The target is the putative selenium-dependent hydroxylase accessory protein YqeC from Fretibacterium, possibly a single domain of it.

Target sequence: MGGIGMMSTLQGPEAFFAPFGLGGRELVSLVGGGGKTTLLRTLGQVLARRGTVLLTTTTKMAAGDGPLLLTGEEPAAEGVERIRRALRSQSPLTTAQRHVRDGNREKLEGLLPGAVDRLWEAGAADFVVCEADGARHKPLKAWADWEPPIPGRTTVLCAVLGADRLDEPLTEAHVHRMDRMTEDFGFRPGDPLTPERLAALLESPRGYLKNAPPTPNARRFLLMNRSDLLPAPRAEALARDFLPRLTRALRSWDLLILGSLHALRHDAVLRPERTR

Starting binder sequence: MTEEEREEVKEILKEALRIKRKLDKILARLYKLVEKVKNNGSAYKDTQELIYAVGDIIDSIQDVIDILWRML

Structure prediction before any mutation:
Amino acid sequence: MGGIGMMSTLQGPEAFFAPFGLGGRELVSLVGGGGKTTLLRTLGQVLARRGTVLLTTTTKMAAGDGPLLLTGEEPAAEGVERIRRALRSQSPLTTAQRHVRDGNREKLEGLLPGAVDRLWEAGAADFVVCEADGARHKPLKAWADWEPPIPGRTTVLCAVLGADRLDEPLTEAHVHRMDRMTEDFGFRPGDPLTPERLAALLESPRGYLKNAPPTPNARRFLLMNRSDLLPAPRAEALARDFLPRLTRALRSWDLLILGSLHALRHDAVLRPERTR
Amino acid sequence: MTEEEREEVKEILKEALRIKRKLDKILARLYKLVEKVKNNGSAYKDTQELIYAVGDIIDSIQDVIDILWRML
């Protein structure tokens, strides 16, 4: 039952996302840490070959170099048509509420989750990819009461974390909201992120399932990203030992990938038996 | 740092975390409120502005917390 193609270098970014099995219309929400913005942009480029793509956020997101359309708080019917018109020649298109300043950096203030749902329901694009969680650039996180602001119409929930932190100590430097990790899960600074601890996070309504969409058909994927930061023997050991232990403990997830978006590599691809 | 200075940093950190948790609860309530008032134009806009303002305060408090942890 182990991962096929455990150390395969892929031919282009399309192959990286082949295991996702995305249909012709998806609302993909990204949560966690460890490369969500890169994932959003790379997936957007891949999907743009298949249909129109709207990239957005429900948090604050760094401005990219691609086409941008600012909509204000709630796109009216007129705003939906502006988006459709722009998408005829500019896909993927980033949309957000407005520019904001975060220190010395320009960022985009995102849309409310309900506003993303309404754009989706109005058919603004074939694909919407939404950065629906903030991690302050850390590879792991726990969640505040208001997090993550996930659109309710999400068809795919993709959790991301940094693979370099698997079986490593939990620390304030690597975990956004380490105090919540202790409060909600009893995990203390210094505790290793074992398969059992990660499974507890992945199966918890206070963890990676927090605010998960209530629809019964939303698929749930985990990307353990940035495996390029690991020596190959370490990635192989994780795939051989860590991942089978993790997979046996999971009930709520459809797909696990250990890999690197940067390197376009799968180190392991696993499909747990989802019963929840 | 002396042990006394380190203990004072720990006390400041504890208070900063307490403040952040209160702000997190306020923001969670605002996210619920904004959906309840979505058909009331002026209330919707004001609630959105509250979400931005409280979110900015939370970001600032998190910066304080990050610096305090770095000192320890």
């Amino acid at each position: 039952m182990g991962g096929i193609g455990m150390m395969s270098t892929l031919q282009g970014p399309e192959a990286f996302f082949a295991p996702f099995g995305l249909g012709g219309r998806e609302l993909v929400s990204l949560v966690g840490g460890g490369g969500k913005t890169t994932l959003l942009r790379t997936l957007g480029q891949v999907l743009a070959r298949r249909g129109t793509v709207l990239l957005t956020t429900t948090t604050k997101m760094a401005a990219g170099d691609g086409p941008l359309l600012l909509t204000g708080e709630e796109p009216a019917a007129e705003g939906v048509e502006r988006i459709r018109r722009a998408l005829r020649s500019q896909s993927p298109l980033t949309t957000a509420q407005r520019h904001v300043r975060d220190g010395n950096r320009e960022k985009l203030e995102g849309l409310l989750p309900g506003a993303v749902d309404r754009l989706w329901e109005a058919g603004a694009a074939d694909f919407v990819v939404c950065e629906a969680d903030g991690a302050r650039h850390k590879p792991l996180k726990a969640w505040a009461d208001w997090e993550p602001p996930i659109p309710g119409r999400t068809t795919v929930l993709c959790a991301v974390l940094g693979a370099d932190r698997l079986d490593e100590p939990l620390t304030e430097a690597h975990v956004h909201r380490m105090d919540r990790m202790t409060e909600d899960f009893g995990f203390r600074p210094g505790d290793p992120l074992t398969p059992e601890r990660l499974a507890a996070l992945l199966e918890s309504p206070r963890g990676y399932l927090k605010n998960a969409p209530p629809t019964p058909n939303a698929r749930r994927f985990l990307l353990m990203n940035r495996s390029d930061l690991l020596p190959a023997p370490r990635a192989e050991a994780l795939a051989r030992d860590f991942l089978p232990r993790l997979t046996r403990a999971l009930r709520s997830w459809d797909l696990l990938i250990l890999g690197s978006l940067h390197a376009l590599r799968h180190d392991a691809v696993l499909r747990p038996e989802r019963t929840r | 740092m002396t042990e006394e200075e380190r203990e004072e940093v720990k006390e400041i950190l504890k208070e900063a975390l307490r403040i952040k948790r209160k702000l997190d609860k306020i923001l969670a309530r605002l996210y619920k409120l904004v959906e309840k008032v979505k058909n009331n134009g002026s209330a919707y806009k004001d609630t959105q502005e509250l979400i931005y303002a409280v979110g900015d305060i939370i970001d600032s408090i998190q910066d304080v917390i990050d610096i305090l942890w770095r000192m320890l």

All structures and effects on binding described here come from computational prediction, not from experiment.

In round 1, under the D24Q/K38R variant, interaction with the target is predicted to be strongly disfavoured. In the parent sequence (the best design so far), Asp24 of the binder's first helix hydrogen-bonds to target Trp146 and forms a salt bridge with Arg180, while binder Lys38 lies near target Arg118. Glutamine gives up the bridging charge and arginine retains a possible repulsion, but the variant has no reliable pose and the swaps cannot be separated.

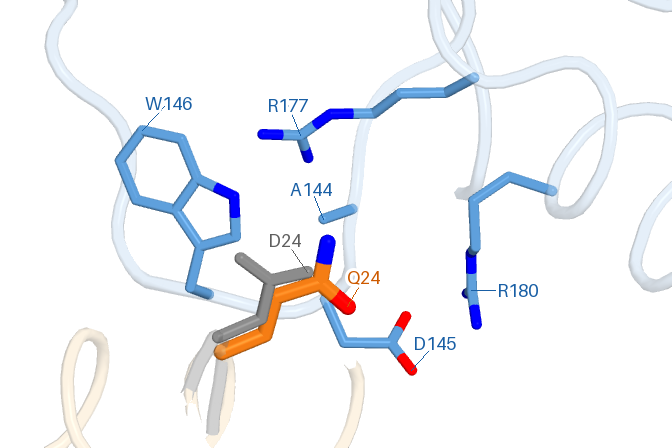
D24Q beside target Ala144, Asp145, Trp146, Arg177 and Arg180, with the old side chain gray, the new one orange and target residues blue. In every panel, a dashed line is a polar contact in that particular model; the text follows the consensus of the predictions, so the two can differ.

Round 2 places A28G in the binder: likely a poorer binder than the parent sequence. Ala28 rests against target Asp145 and Trp146, whereas glycine only grazes Trp146. Losing the methyl group probably loosens this packing and may destabilise the helix.

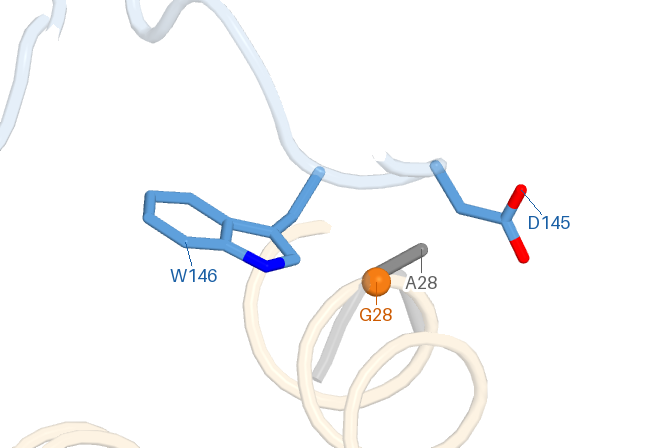
A28G with target Asp145 and Trp146.

In round 3, our calculations indicate that R21N/Y52E strongly disfavours complex formation, leaving no dependable pose. Binder Arg21 pairs with target Asp179 and Glu183, and Tyr52, on the binder's second helix, lies against target Gln97, Arg98 and Glu109. Either the lost positive charge or an acid replacing the ring near Glu109 could be responsible.

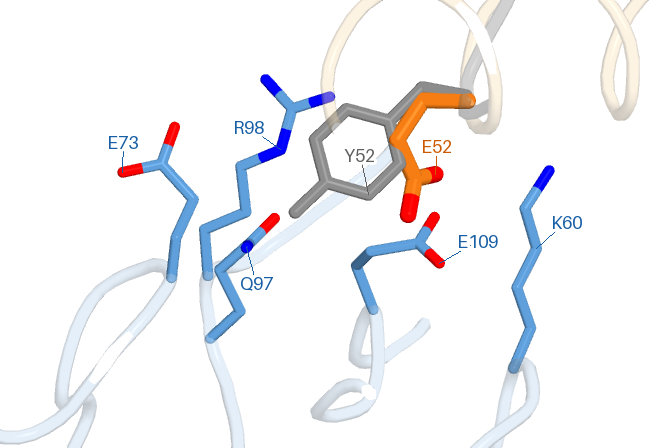
Y52E, overlaid on the parent pose, with target Lys60, Glu73, Gln97, Arg98 and Glu109.

Under the K20Y/Y31F/Y52F variant of round 4, the modelled interaction is strongly disfavoured. The swaps remove binder Lys20's salt bridge to target Asp179, the hydroxyl of Tyr31, which sits against target Pro113, Trp146 and Pro149, and Tyr52's hydrogen bond to target Gln97. No convincing pose emerges, and no single swap can be blamed.

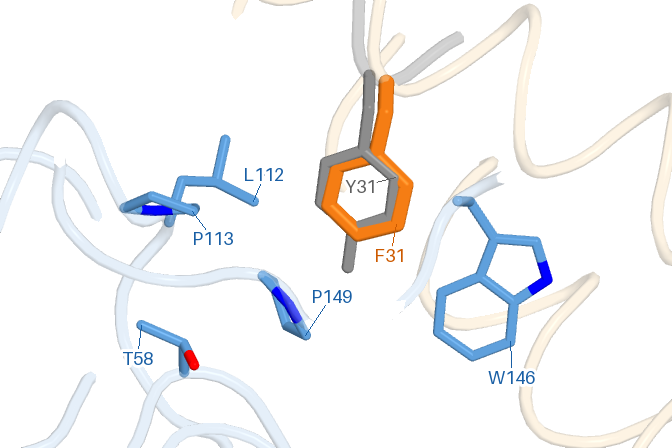
Y31F with target Thr58, Leu112, Pro113, Trp146 and Pro149.

Round 5 introduces R21K: likely a poorer binder than the parent sequence. Lysine keeps the salt bridge to target Glu183 but loses the one to Asp179, suggesting that arginine's broader guanidinium group is needed to span both acids.

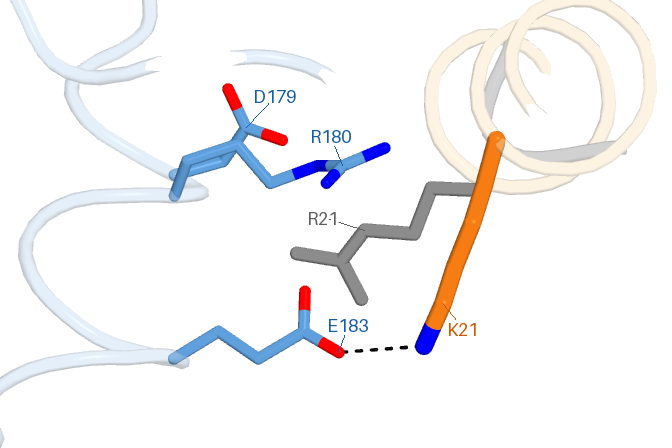
R21K with target Asp179, Arg180 and Glu183.

In round 6, our calculations indicate that D24E disfavours complex formation. Glutamate retains the bridge to target Arg180 and adds one to Arg177, but no longer hydrogen-bonds to Trp146. The shorter aspartate's precise fit appears to matter more than additional charge pairing.

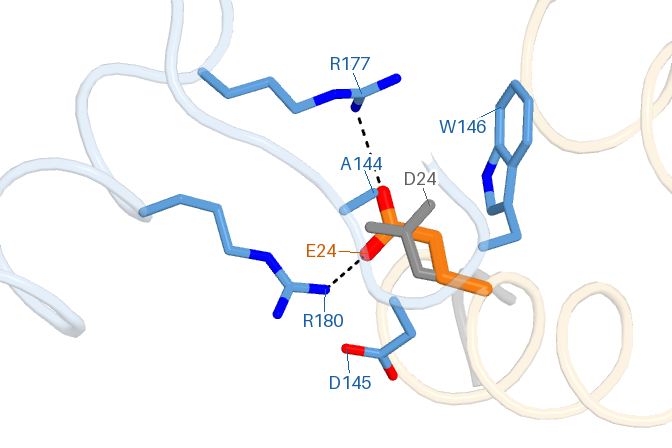
D24E with target Ala144, Asp145, Trp146, Arg177 and Arg180.

Under the R21K/E35R/Y52F variant of round 7, interaction is predicted to be strongly disfavoured, with no trustworthy pose. R21K is already unfavourable alone. In addition, E35R puts a positive charge where binder Glu35 skims target Gly114 and Arg118, and Y52F again removes a hydroxyl; their individual effects are unresolved.

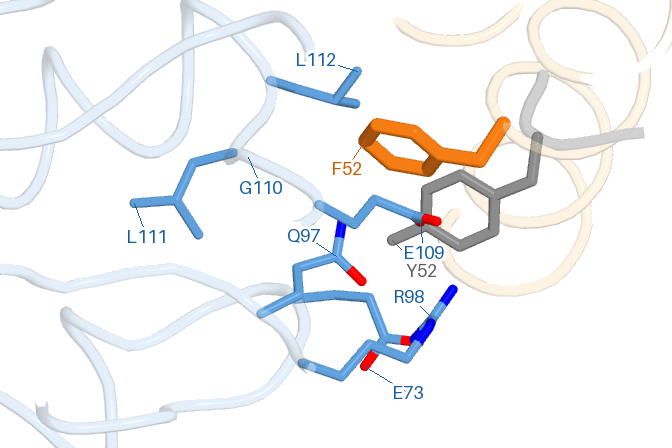
Y52F with target Glu73, Gln97, Arg98 and Glu109 to Leu112.

Round 8 makes the swap Q48E: likely a better binder than the parent sequence. Gln48, on the binder's second helix, touches target Glu73 and Leu112, whereas glutamate touches only Leu112. No new contact accounts for the gain. This variant becomes the parent sequence.

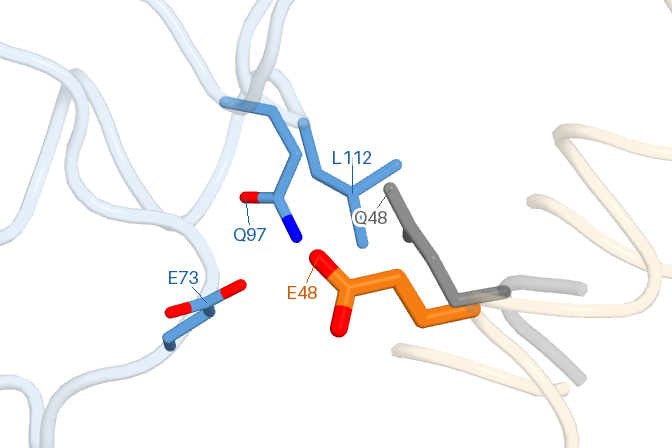
Q48E with target Glu73, Gln97 and Leu112.

In round 9, our calculations indicate that V34S/Q62D strongly disfavours complex formation, and the binder cannot be placed reliably. Binder Val34 contacts target Leu112, and Gln62 lies against target Arg136 and His176. A small polar serine plausibly suits the leucine poorly, although the swaps are not tested separately.

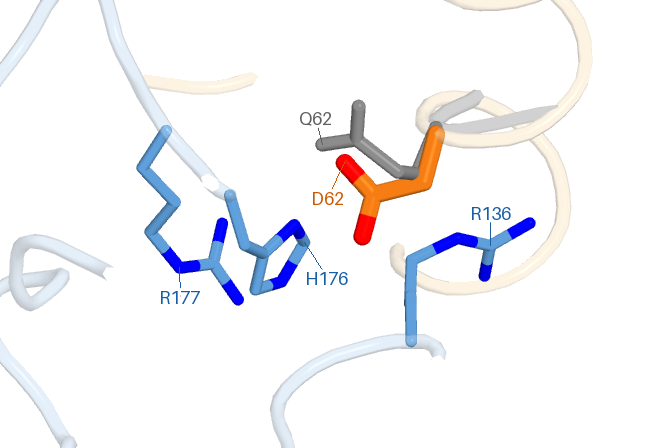
Q62D, overlaid on the parent pose, with target Arg136, His176 and Arg177.

Under the T47V variant of round 10, the modelled interaction is essentially unaffected. Neither threonine nor valine at this second-helix position touches the target persistently, and the parent sequence is retained.

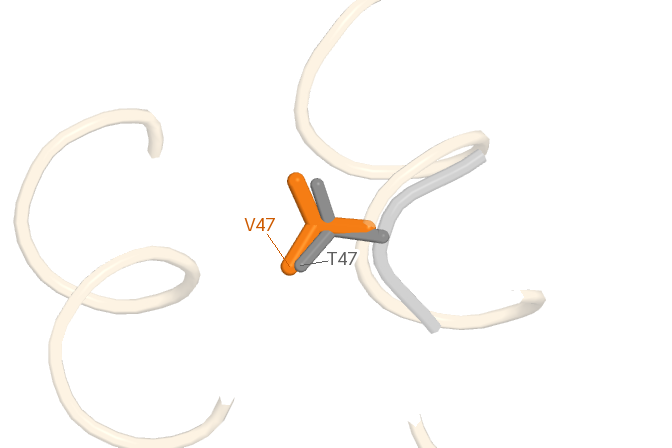
T47V, with no target residue close enough to draw.

Round 11 combines A28S/D66T: likely a much poorer binder than the parent sequence. Serine brings a hydroxyl to the spot where binder Ala28 meets target Asp145 and Trp146, and threonine cannot reproduce Asp66's salt bridge to target Arg136. Without a credible pose, either swap may be the cause.

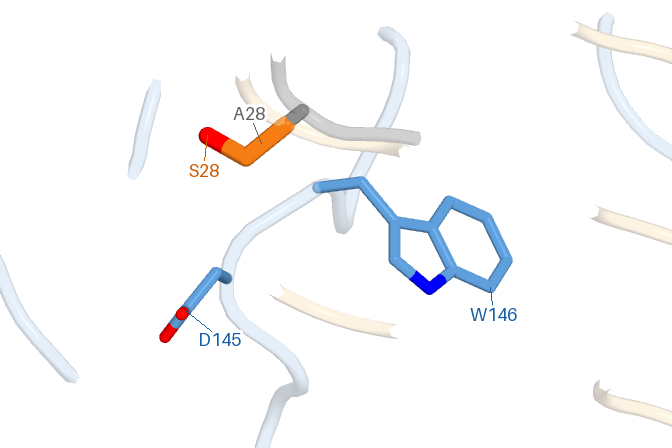
A28S with target Asp145 and Trp146.

In round 12, our calculations indicate that T2S/L27M/Q62D favours complex formation. Binder position 2 stays clear of the target, and Met27 lies against target Trp146 as leucine did. Asp62 leaves target His176 but stays beside Arg136, where a negative charge may be welcome, and binder Asp24 gains a bridge to target Arg177. No swap can be credited individually, but Asp62 is tolerated here, casting suspicion on V34S in round 9. All three swaps enter the parent sequence.

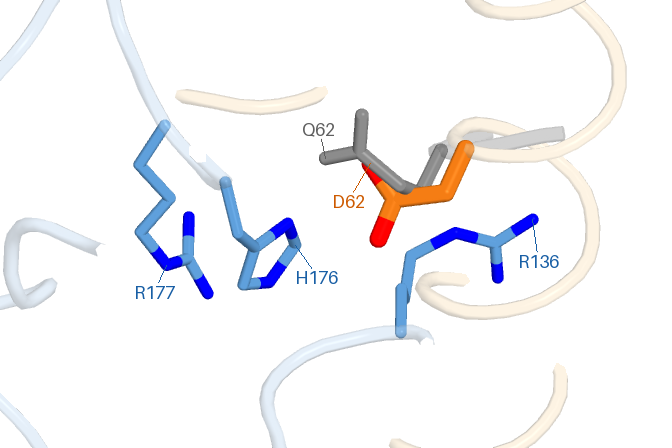
Q62D with target Arg136, His176 and Arg177.

Under the Y52F/D63S variant of round 13, interaction is predicted to be largely unaffected. Phenylalanine keeps the packing on target Gln97 and Glu109 without the hydrogen bond that Tyr52 now makes to the target's Gly110 backbone. Ser63 gives up a salt bridge and merely brushes target Arg136. Both polar contacts seem dispensable here, so Y52F alone is unlikely to explain rounds 4 and 7. The parent sequence is unchanged.

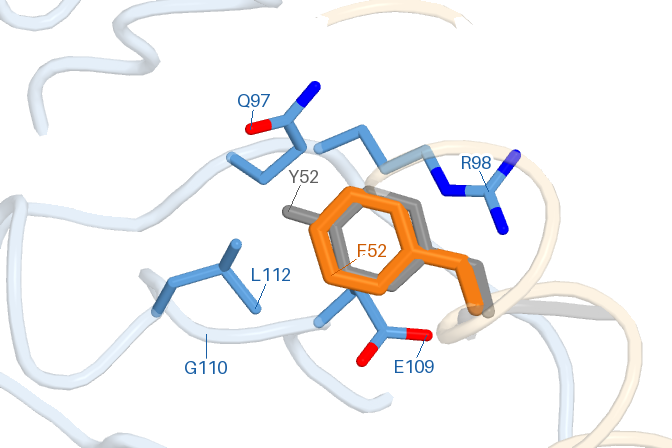
Y52F with target Gln97, Arg98, Glu109, Gly110 and Leu112.

Round 14 brings in E15K/K20E: likely a better binder than the parent sequence. Binder Lys20 sits near the like-charged target Arg177, and Glu20 turns that repulsion into a salt bridge, taking over from Asp24. Position 15 has no lasting target contact, so K20E is the more plausible contributor, though it is not isolated. Both swaps are carried forward.

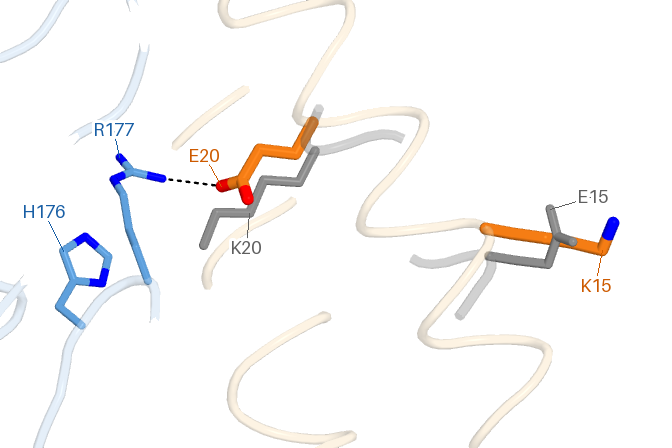
K20E and E15K with target His176 and Arg177.

In round 15, our calculations indicate that R21L/K25L/K45L strongly disfavours complex formation and yields no reliable pose. Binder Arg21 bridges to target Asp179 and Glu183, Lys25 to Asp145, and Lys45 to Glu73. Leucines probably leave these acids without partners, though each swap's share is unknown.

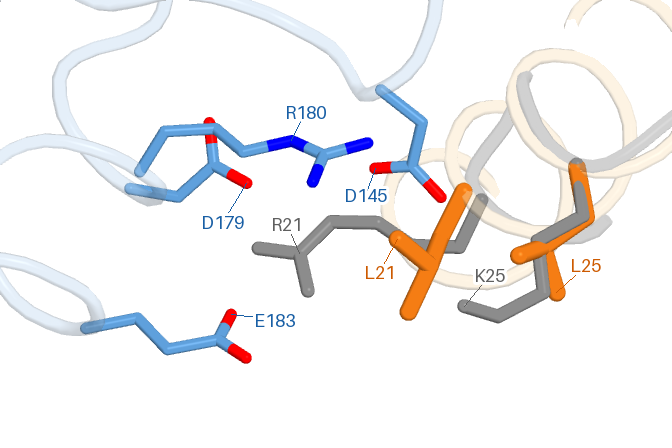
R21L and K25L, overlaid on the parent pose, with target Asp145, Asp179, Arg180 and Glu183.

Under the D46E variant of round 16, the modelled interaction is about the same. Neither acid at this second-helix position engages the target steadily, and the swap is not kept.

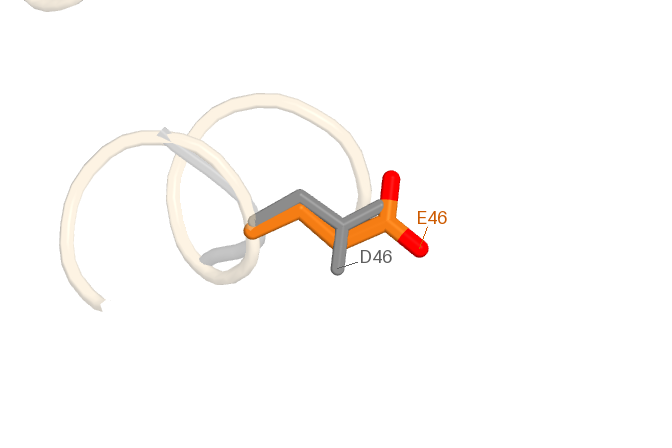
D46E, with no target residue close enough to draw.

The best design is that of round 14, carrying T2S/E15K/K20E/L27M/Q48E/Q62D. It is predicted to bind far better than the starting sequence, with a confidently modelled interface.

Final binder sequence: MSEEEREEVKEILKKALRIERKLDKIMARLYKLVEKVKNNGSAYKDTEELIYAVGDIIDSIDDVIDILWRML

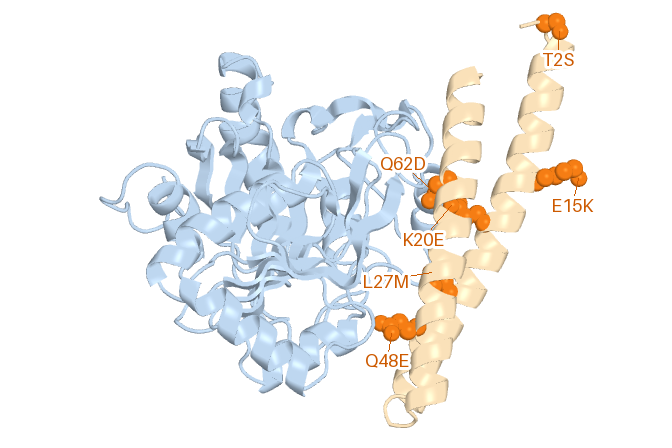
The final complex, with the target pale blue, the binder pale orange and side chains that differ from the start as orange spheres.

The predictions favour a binder that surrounds target Trp146, using Met27, Ala28, Tyr31 and Ile58 for packing and a short acid, Asp24, for the hydrogen bond. Binder Val34, Tyr44, Glu48 and Ile51 cover target Leu112. An aromatic ring at binder position 52 lies on target Gln97 and Glu109, and its hydroxyl appears optional.

Around these patches, the models favour matched charges: binder Arg21 for target Asp179 and Glu183, and lysines at 25 and 45 for Asp145 and Glu73. Acids at binder positions 20, 62 and 66 face the target's basic Arg177, Arg136 and Lys138, while those at 56 and 59 pair with its Lys60. Glutamate is preferred to glutamine at 48, for unclear reasons, and conservative swaps at 46 and 47 matter little.

The clearest changes to avoid are lysine at binder position 21, glutamate at 24 and glycine at 28, each predicted to weaken binding by itself. Removing the charge at 21 or 24, serine at 28 or 34, and threonine at 66 are also suspect, although these appear only alongside other swaps.